Tuning a minibinder against a DUF4136 protein

The target, a DUF4136 domain-containing protein from Rhodospirillales: MIKRFLSLGAAALATLVSGCGDGPSTVPGTYRSPATWSSFIYATSSGPLLLDLRGDPFGGGAATLARAVSTAVAGAVPGRPFQVTLDPASAAQAKYRIVMILGAAAGADERAACAGGAKGGSAPVGQGRLEVVASFCEGDAPLSSSRGWVARLDGPDDRRFGLLIGQLARDLIGQPP

The starting binder, 63 residues long: DWERRKREVLEYLRRKMEEELKKNGPNSDKYIIFLSFYEDFERVETEEDFEELLRALARFLSD

Modelled complex:
Amino acid sequence: MIKRFLSLGAAALATLVSGCGDGPSTVPGTYRSPATWSSFIYATSSGPLLLDLRGDPFGGGAATLARAVSTAVAGAVPGRPFQVTLDPASAAQAKYRIVMILGAAAGADERAACAGGAKGGSAPVGQGRLEVVASFCEGDAPLSSSRGWVARLDGPDDRRFGLLIGQLARDLIGQPP
Amino acid sequence: DWERRKREVLEYLRRKMEEELKKNGPNSDKYIIFLSFYEDFERVETEEDFEELLRALARFLSD
């Protein structure tokens, strides 16, 4: 795998990430709990999964962003539809949640996002690169993680934003091991 | 030893799945949850992963 990226050109040799250009591109974390799939099934069997969304990468208001992210997450698992809520009181099992850190700071730790320390970016990214760190959490404990990026977005309804978020959610949830 | 405990947990889960299937059918939420645990326990190959998965099952059963 590494040799294929290295053989494609000098730009590929400058990074070990899997994407070029504007993305989207994700890298799943190496940590994955053996209980990740069963926890997802349990958390979503009687109601929506909680989404903890942090950051304001577009500056266009929380409701628009929340809708775009929720739509992409809810569609992320082929053959297993589920609902998403940002309201802990509406979650079927509120200790289970996906945390999405939009505009992740340098050094943001996707495994530590569950403990509540990671913050999203407070300024719009404009035509720049949006970094996202994501975790699937049980309380303060990470079950799985992923991170990714995409650049030159036209707003939360840009198709490539939805693709990034959907892929992050698929990385987190997966399929039965 | 944990491998014997794994066999005991799998037997417990098989029994719970059979009970749930008989009472409520294959679309029961509890049946689906028990099946997902059974499949995850089947694939566990280390004591560390077994113990982590067992803690997750225990949390489910306490709800």

The site combines a helical stretch of the target, Thr36 to Ser45, with the preceding loop (Tyr31 to Ala35), Lys95, Glu138 and the terminal Pro176 and Pro177. The binder meets it mainly with its second and third helices.

Nothing here has been tested at the bench: structures and binding effects alike come from computation. Every swap is in the binder, and each mutant is compared with the parent, the best design up to that point.

1. On helix 3, Asp49 and Glu52 rest on target Pro34, and Glu52 hydrogen-bonds to target Tyr31 and Ser33. Would swapping aspartate 49 to valine and glutamate 52 to glutamine change binding? Prediction: Yes, it becomes far weaker. The mutant finds no reliable placement. Glutamine keeps glutamate's shape without its charge, which may matter for those bonds, though valine could share the blame.

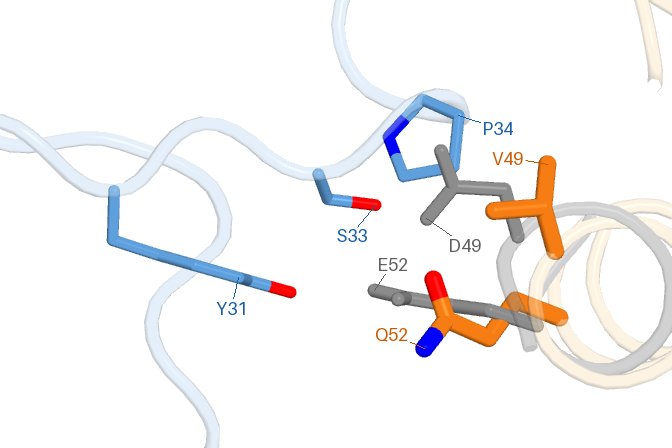
Aspartate 49 to valine and glutamate 52 to glutamine beside target Tyr31, Ser33 and Pro34, with old side chains gray, new ones orange and target residues blue. The close-ups each come from a single predicted structure, whose polar contacts are dashed; the description keeps to bonds found in a majority of the models.

2. Also on helix 3, Leu53 touches target Ala35 and Phe60 lies against target Tyr42. Is leucine 53 to tyrosine with phenylalanine 60 to tyrosine an upgrade or a downgrade? Prediction: A large downgrade. The complex is too uncertain to read. Both swaps add bulk and a hydroxyl, which may fit poorly at these nonpolar contacts.

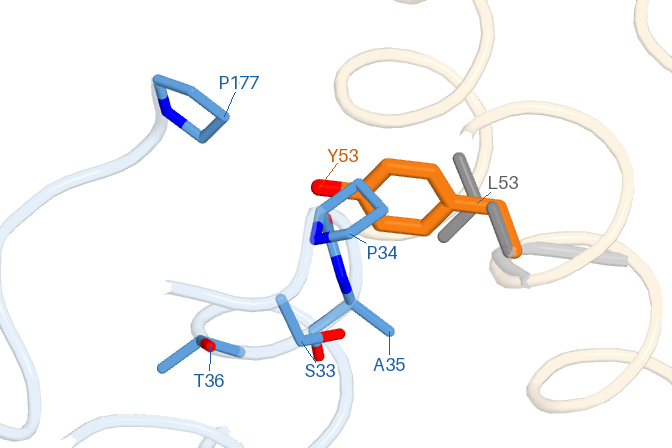
Leucine 53 to tyrosine, overlaid on the parent's pose, near target Pro34, Ala35 and Thr36.

3. On helix 2, Ser36 and Phe37 both touch and hydrogen-bond to target Ser38, and Ser36 also meets target Ile41. What is the net effect of serine 36 to methionine with phenylalanine 37 to leucine? Prediction: A heavy loss in binding. No dependable arrangement emerges. Methionine may be too long for so close an approach, and losing the aromatic ring may also count.

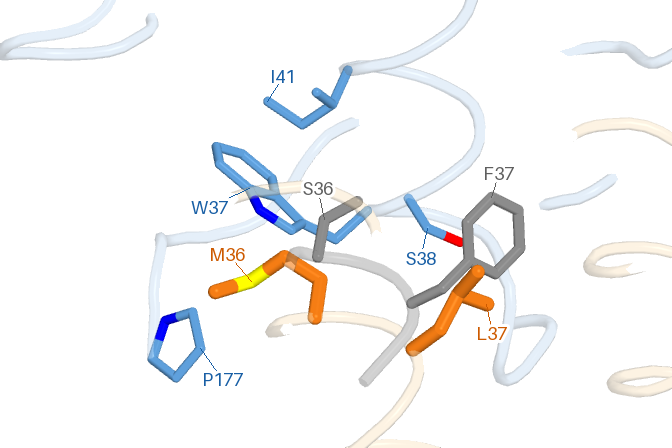
Serine 36 to methionine and phenylalanine 37 to leucine near target Trp37, Ser38 and Ile41.

4. Arg43 on helix 2 leans on target Pro177, while Glu52 bonds to target Tyr31 and Ser33. Does arginine 43 to methionine with glutamate 52 to phenylalanine help or harm binding? Prediction: It harms it badly. The binder's position becomes uncertain. A phenyl ring cannot replace glutamate's hydrogen bonds, a plausible cause, although the swaps are not separated.

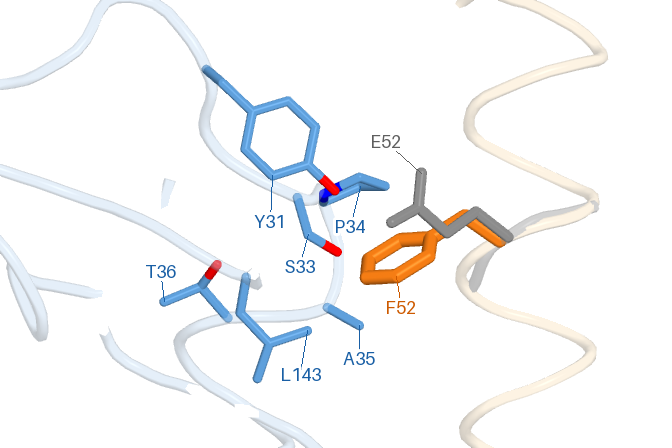
Glutamate 52 to phenylalanine, overlaid on the parent's pose, near target Tyr31, Ser33 and Pro34.

5. Phe37 sits against target Ser38, and Glu52 against the target's Tyr31 to Pro34 loop. Would phenylalanine 37 to tyrosine with glutamate 52 to leucine make the binder hold any differently? Prediction: Yes, more weakly. There is no trustworthy pose to inspect. Tyrosine retains the ring, whereas leucine has nothing to offer the target's hydroxyls, so position 52 is the likelier problem.

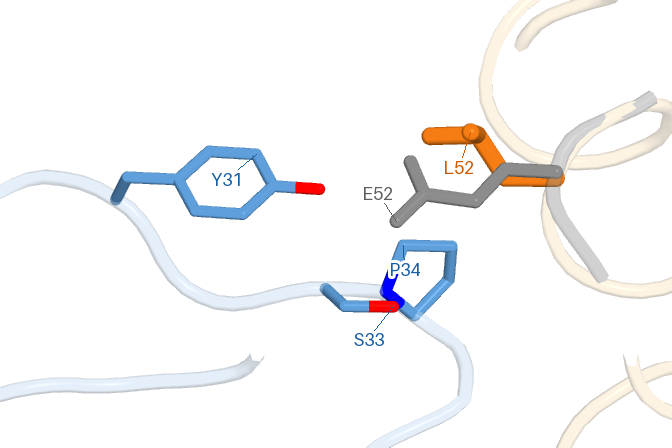
Glutamate 52 to leucine beside target Tyr31, Ser33 and Pro34.

6. Neighbors Glu52 and Leu53 together cover target Tyr31, Ser33, Pro34 and Ala35. Is glutamate 52 to methionine with leucine 53 to isoleucine a step up or down? Prediction: A long step down. The mutant does not dock convincingly. Methionine has the reach but not the carboxylate, and isoleucine, branched near the backbone, suits a helix less well than leucine.

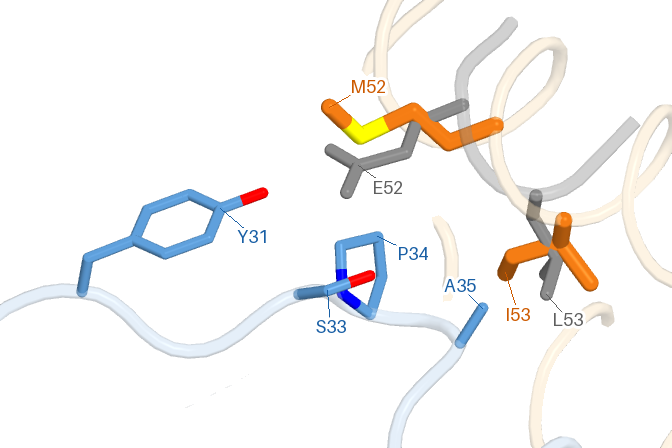
Glutamate 52 to methionine and leucine 53 to isoleucine along target Tyr31, Ser33, Pro34 and Ala35.

7. Ser36 and Phe37 both meet target Ser38. What is the net result of serine 36 to leucine with phenylalanine 37 to leucine? Prediction: A loss in binding. The placement is unreliable. This differs from mutant 3 only at position 36, so leucine there seems less damaging than methionine, though it too may crowd the target helix.

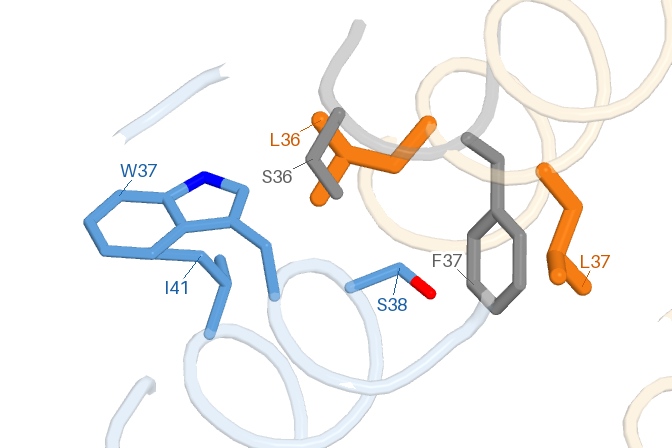
Serine 36 to leucine and phenylalanine 37 to leucine near target Trp37, Ser38 and Ile41.

8. On helix 2, Ile33 touches target Tyr42 and Ser45, while Glu39 has no lasting contact. Does isoleucine 33 to valine with glutamate 39 to tyrosine help or harm? Prediction: Neither, really, and the parent stays. Valine keeps target Tyr42 but lets go of Ser45, and the new tyrosine reaches target Pro177. The changes may cancel, or each may matter little.

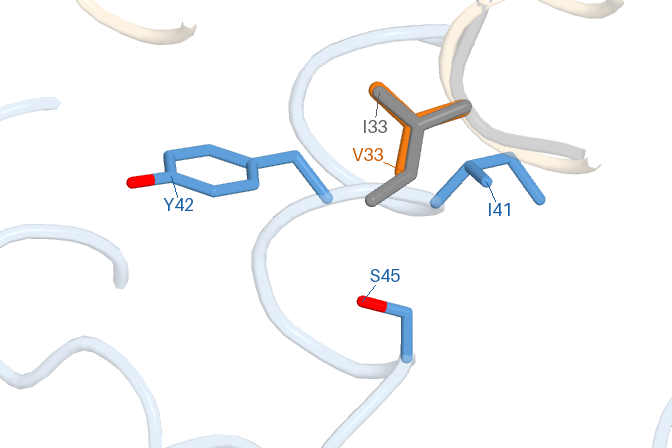
Isoleucine 33 to valine near target Ile41, Tyr42 and Ser45.

9. Glu52 bonds to target Tyr31 and Ser33, and Leu53 rests on target Ala35. Would glutamate 52 to valine with leucine 53 to phenylalanine alter binding? Prediction: Yes, it is much weaker. No credible complex forms. Valine is too short and nonpolar to make those bonds, and phenylalanine may overfill the space beside the loop.

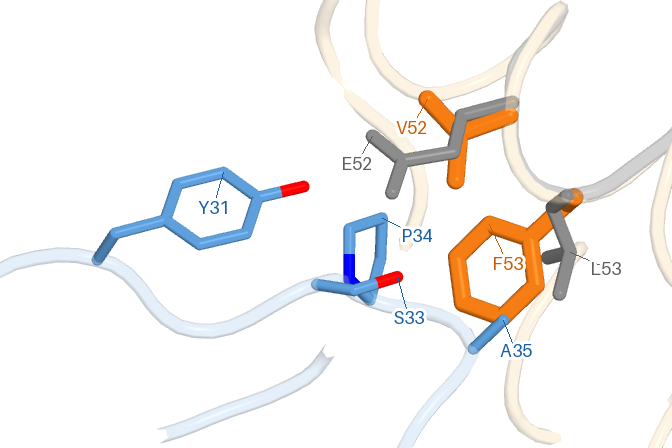
Glutamate 52 to valine and leucine 53 to phenylalanine along target Tyr31, Ser33, Pro34 and Ala35.

10. Ser36 hydrogen-bonds to target Ser38 and touches Ile41, while Ser62, at the end of helix 3, has no regular partner. Is serine 36 to alanine with serine 62 to alanine an upgrade or a downgrade? Prediction: A large upgrade, and this becomes the parent. Ala36 still nestles against target Ser38 and Ile41, but the hydrogen bonds from position 36 and the Phe37 backbone are gone. Ala62 stays clear of the target. A small nonpolar group may fit better at 36, and both alanines may steady their helices, so the credit cannot be divided.

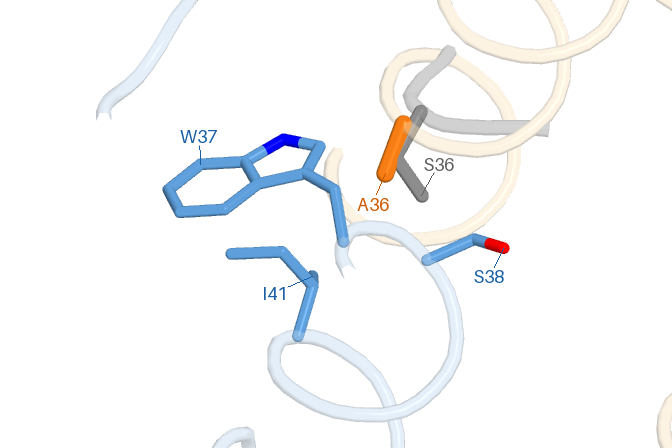
Serine 36 to alanine near target Trp37, Ser38 and Ile41.

11. In this parent, Asp29 on helix 2 touches target Ser45, and Glu39 now touches target Pro177. What is the net effect of aspartate 29 to threonine with glutamate 39 to tryptophan? Prediction: Essentially none, so neither is kept. Thr29 only grazes target Ser45, while Trp39 covers target Pro176 and Pro177. Aromatic rings often pair well with proline, but the wider contact brings no evident reward.

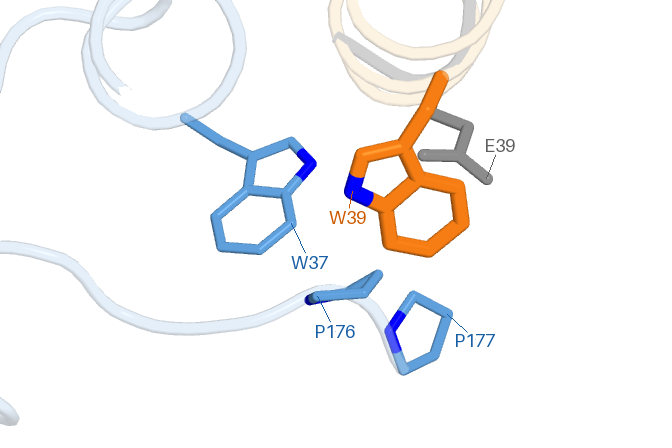
Glutamate 39 to tryptophan near target Trp37, Pro176 and Pro177.

12. Glu52 bonds to target Tyr31 and Ser33, and the binder's terminal Asp63 touches and bonds to target Tyr42. Does glutamate 52 to leucine with aspartate 63 to valine help or harm? Prediction: It harms binding greatly. Leu52 keeps only the packing on target Pro34, and Val63 scarcely reaches Tyr42. Both positions lose their hydrogen bonds, the probable cause.

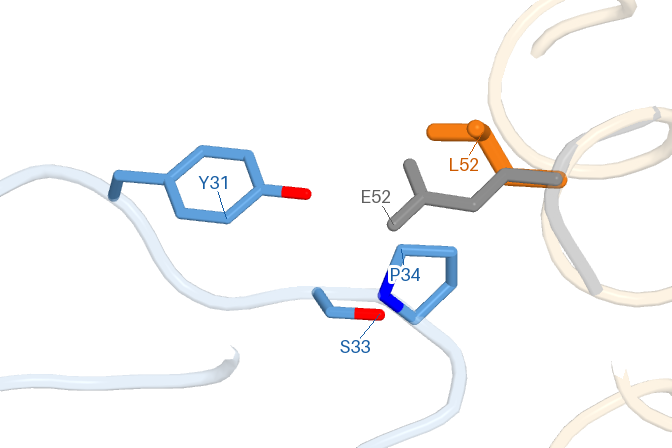
Glutamate 52 to leucine beside target Tyr31, Ser33 and Pro34.

13. Ala36 fits against target Ser38 and Ile41, and Leu53 now against target Pro34 and Ala35. Would alanine 36 to aspartate with leucine 53 to arginine change the grip? Prediction: Yes, it is far weaker. The binder has no settled position. Each swap puts a charge into a close, largely nonpolar contact, where shedding water is likely costly.

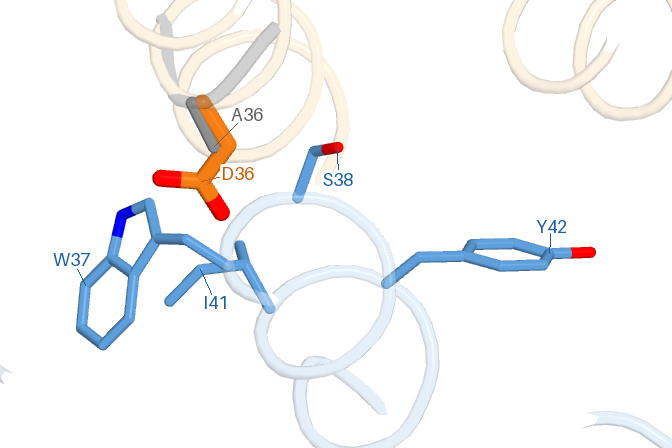
Alanine 36 to aspartate, overlaid on the parent's pose, near target Trp37, Ser38 and Ile41.

14. Asp29 touches target Ser45, and Glu52 bonds to target Tyr31 and Ser33. Is aspartate 29 to valine with glutamate 52 to arginine better or worse for binding? Prediction: Worse. Val29 just brushes target Ser45 and Ser46. Arg52 lies against target Tyr31 and Pro34 and bonds to Tyr31, but misses Ser33, suggesting that it only partly stands in for glutamate.

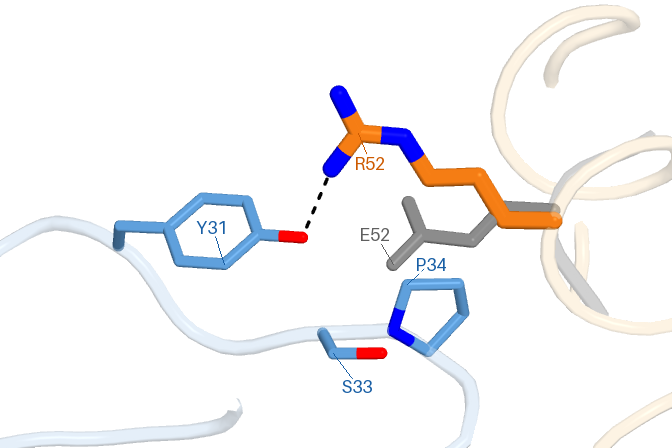
Glutamate 52 to arginine beside target Tyr31, Ser33 and Pro34.

15. Glu39 rests on target Pro177, and Phe60 on target Tyr42. What is the net effect of glutamate 39 to glutamine with phenylalanine 60 to methionine? Prediction: A gain in binding, and both swaps pass into the parent. The partners are unchanged, so the contacts do not explain it. Possibly neutral glutamine sits more easily near the target's terminal carboxylate, or flexible methionine molds better to the tyrosine.

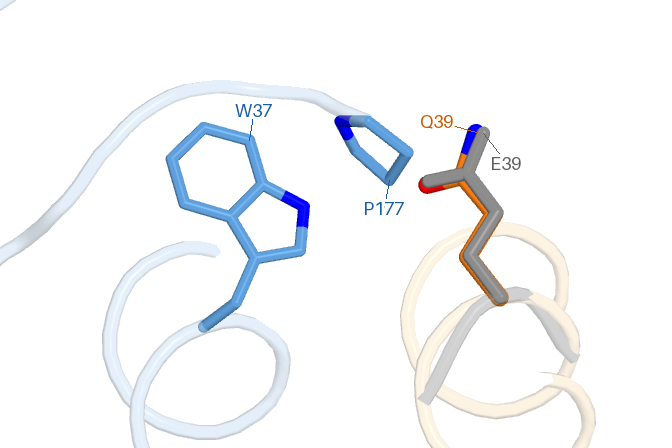
Glutamate 39 to glutamine near target Trp37 and Pro177.

16. Asp29 touches target Ser45, and Asp49 target Pro34. Does aspartate 29 to isoleucine with aspartate 49 to alanine help or harm? Prediction: Neither to speak of, and the parent stands. Ile29 spans target Ser45 and Ser46, and Ala49 still meets Pro34. Neither charge seems essential, which points suspicion in mutants 1 and 14 toward position 52.

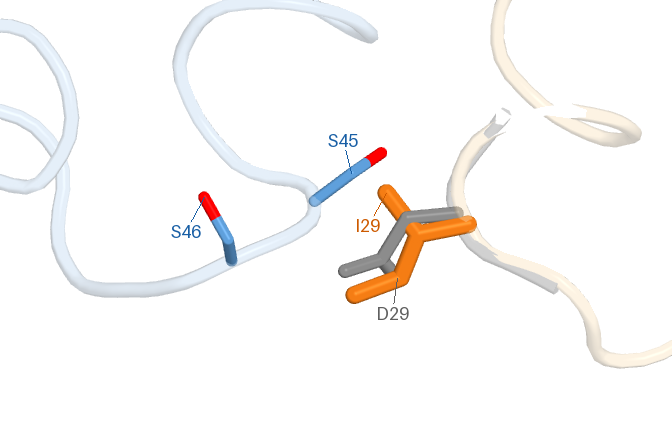
Aspartate 29 to isoleucine near target Ser45 and Ser46.

17. Ile33 lies on target Tyr42 and Ser45, and Arg43 on target Pro177. Would isoleucine 33 to valine with arginine 43 to alanine make a difference to binding? Prediction: Yes, it is stronger, and this becomes the parent. Val33 meets target Ile41 and Tyr42, Ala43 keeps Pro177, and the binder's Gln39 gains a hydrogen bond to target Trp37. Smaller side chains may let helix 2 settle better. Valine gave no gain in mutant 8, but its companion and parent differed, so alanine cannot claim sole credit.

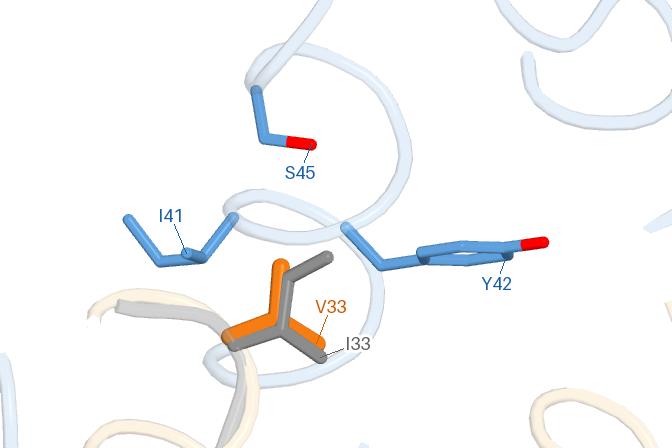
Isoleucine 33 to valine near target Ile41, Tyr42 and Ser45.

18. Ala36 touches target Ser38 and Ile41, and Met60 touches target Tyr42. Is alanine 36 to arginine with methionine 60 to phenylalanine an upgrade or a downgrade? Prediction: A severe downgrade. No pose can be trusted. Phenylalanine served at 60 in earlier parents, so the likelier cause is arginine, long and charged where space appears tight.

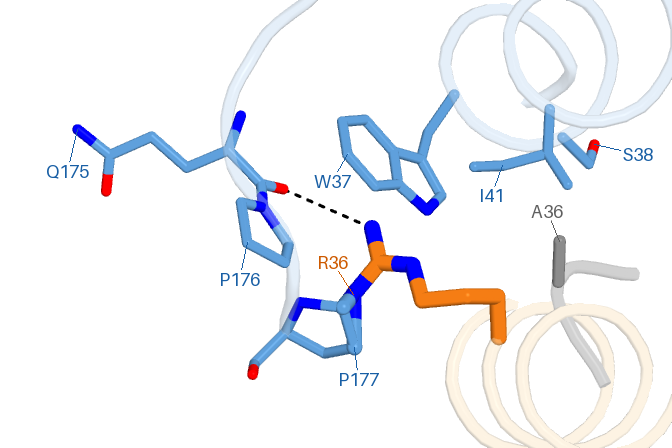
Alanine 36 to arginine near target Trp37, Ser38, Ile41 and Pro177.

The best design overall is mutant 17: DWERRKREVLEYLRRKMEEELKKNGPNSDKYIVFLAFYQDFEAVETEEDFEELLRALARMLAD

It carries Val33, Ala36, Gln39, Ala43, Met60 and Ala62. Its interface is modelled with confidence, and it is predicted to bind far better than the start.

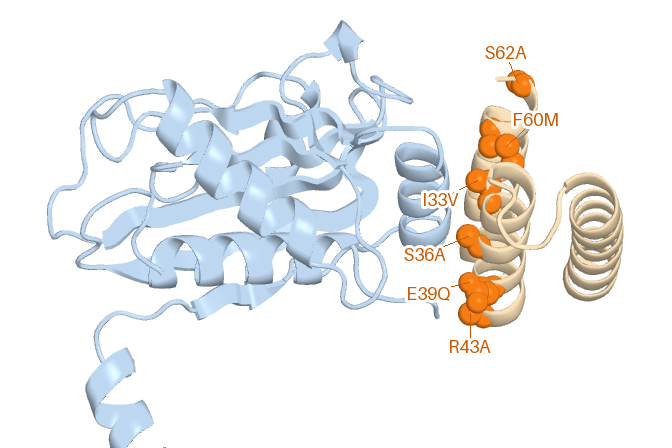
The final complex, target pale blue and binder pale orange, with side chains that differ from the start as orange spheres.

What does this target want from a binder? Swaps came in pairs, so single-position lessons are inferences. On helix 2, the predictions favor compact side chains: alanine at 36 against target Ser38 and Ile41, valine at 33 against Ile41 and Tyr42, and alanine at 43 against Pro177. Polar groups complete this face, with the binder's Gln39 bonding to target Trp37 and its Asp40, never varied, to target Ser38.

On helix 3 and the tail, they favor glutamate at 52 for target Tyr31 and Ser33, leucine at 53 for Ala35, and methionine at 60 for Tyr42. The binder's Asp63 bonds to target Tyr42 and forms a salt bridge with Lys95, while its untested Arg59 pairs with target Glu138.

The predictions argue against bulk or charge at 36 and against replacing the binder's Glu52, Leu53 or Phe37, since every mutant that did so lost ground. Positions 29 and 49 look more forgiving, and large aromatic rings at 39 add contact without a predicted gain.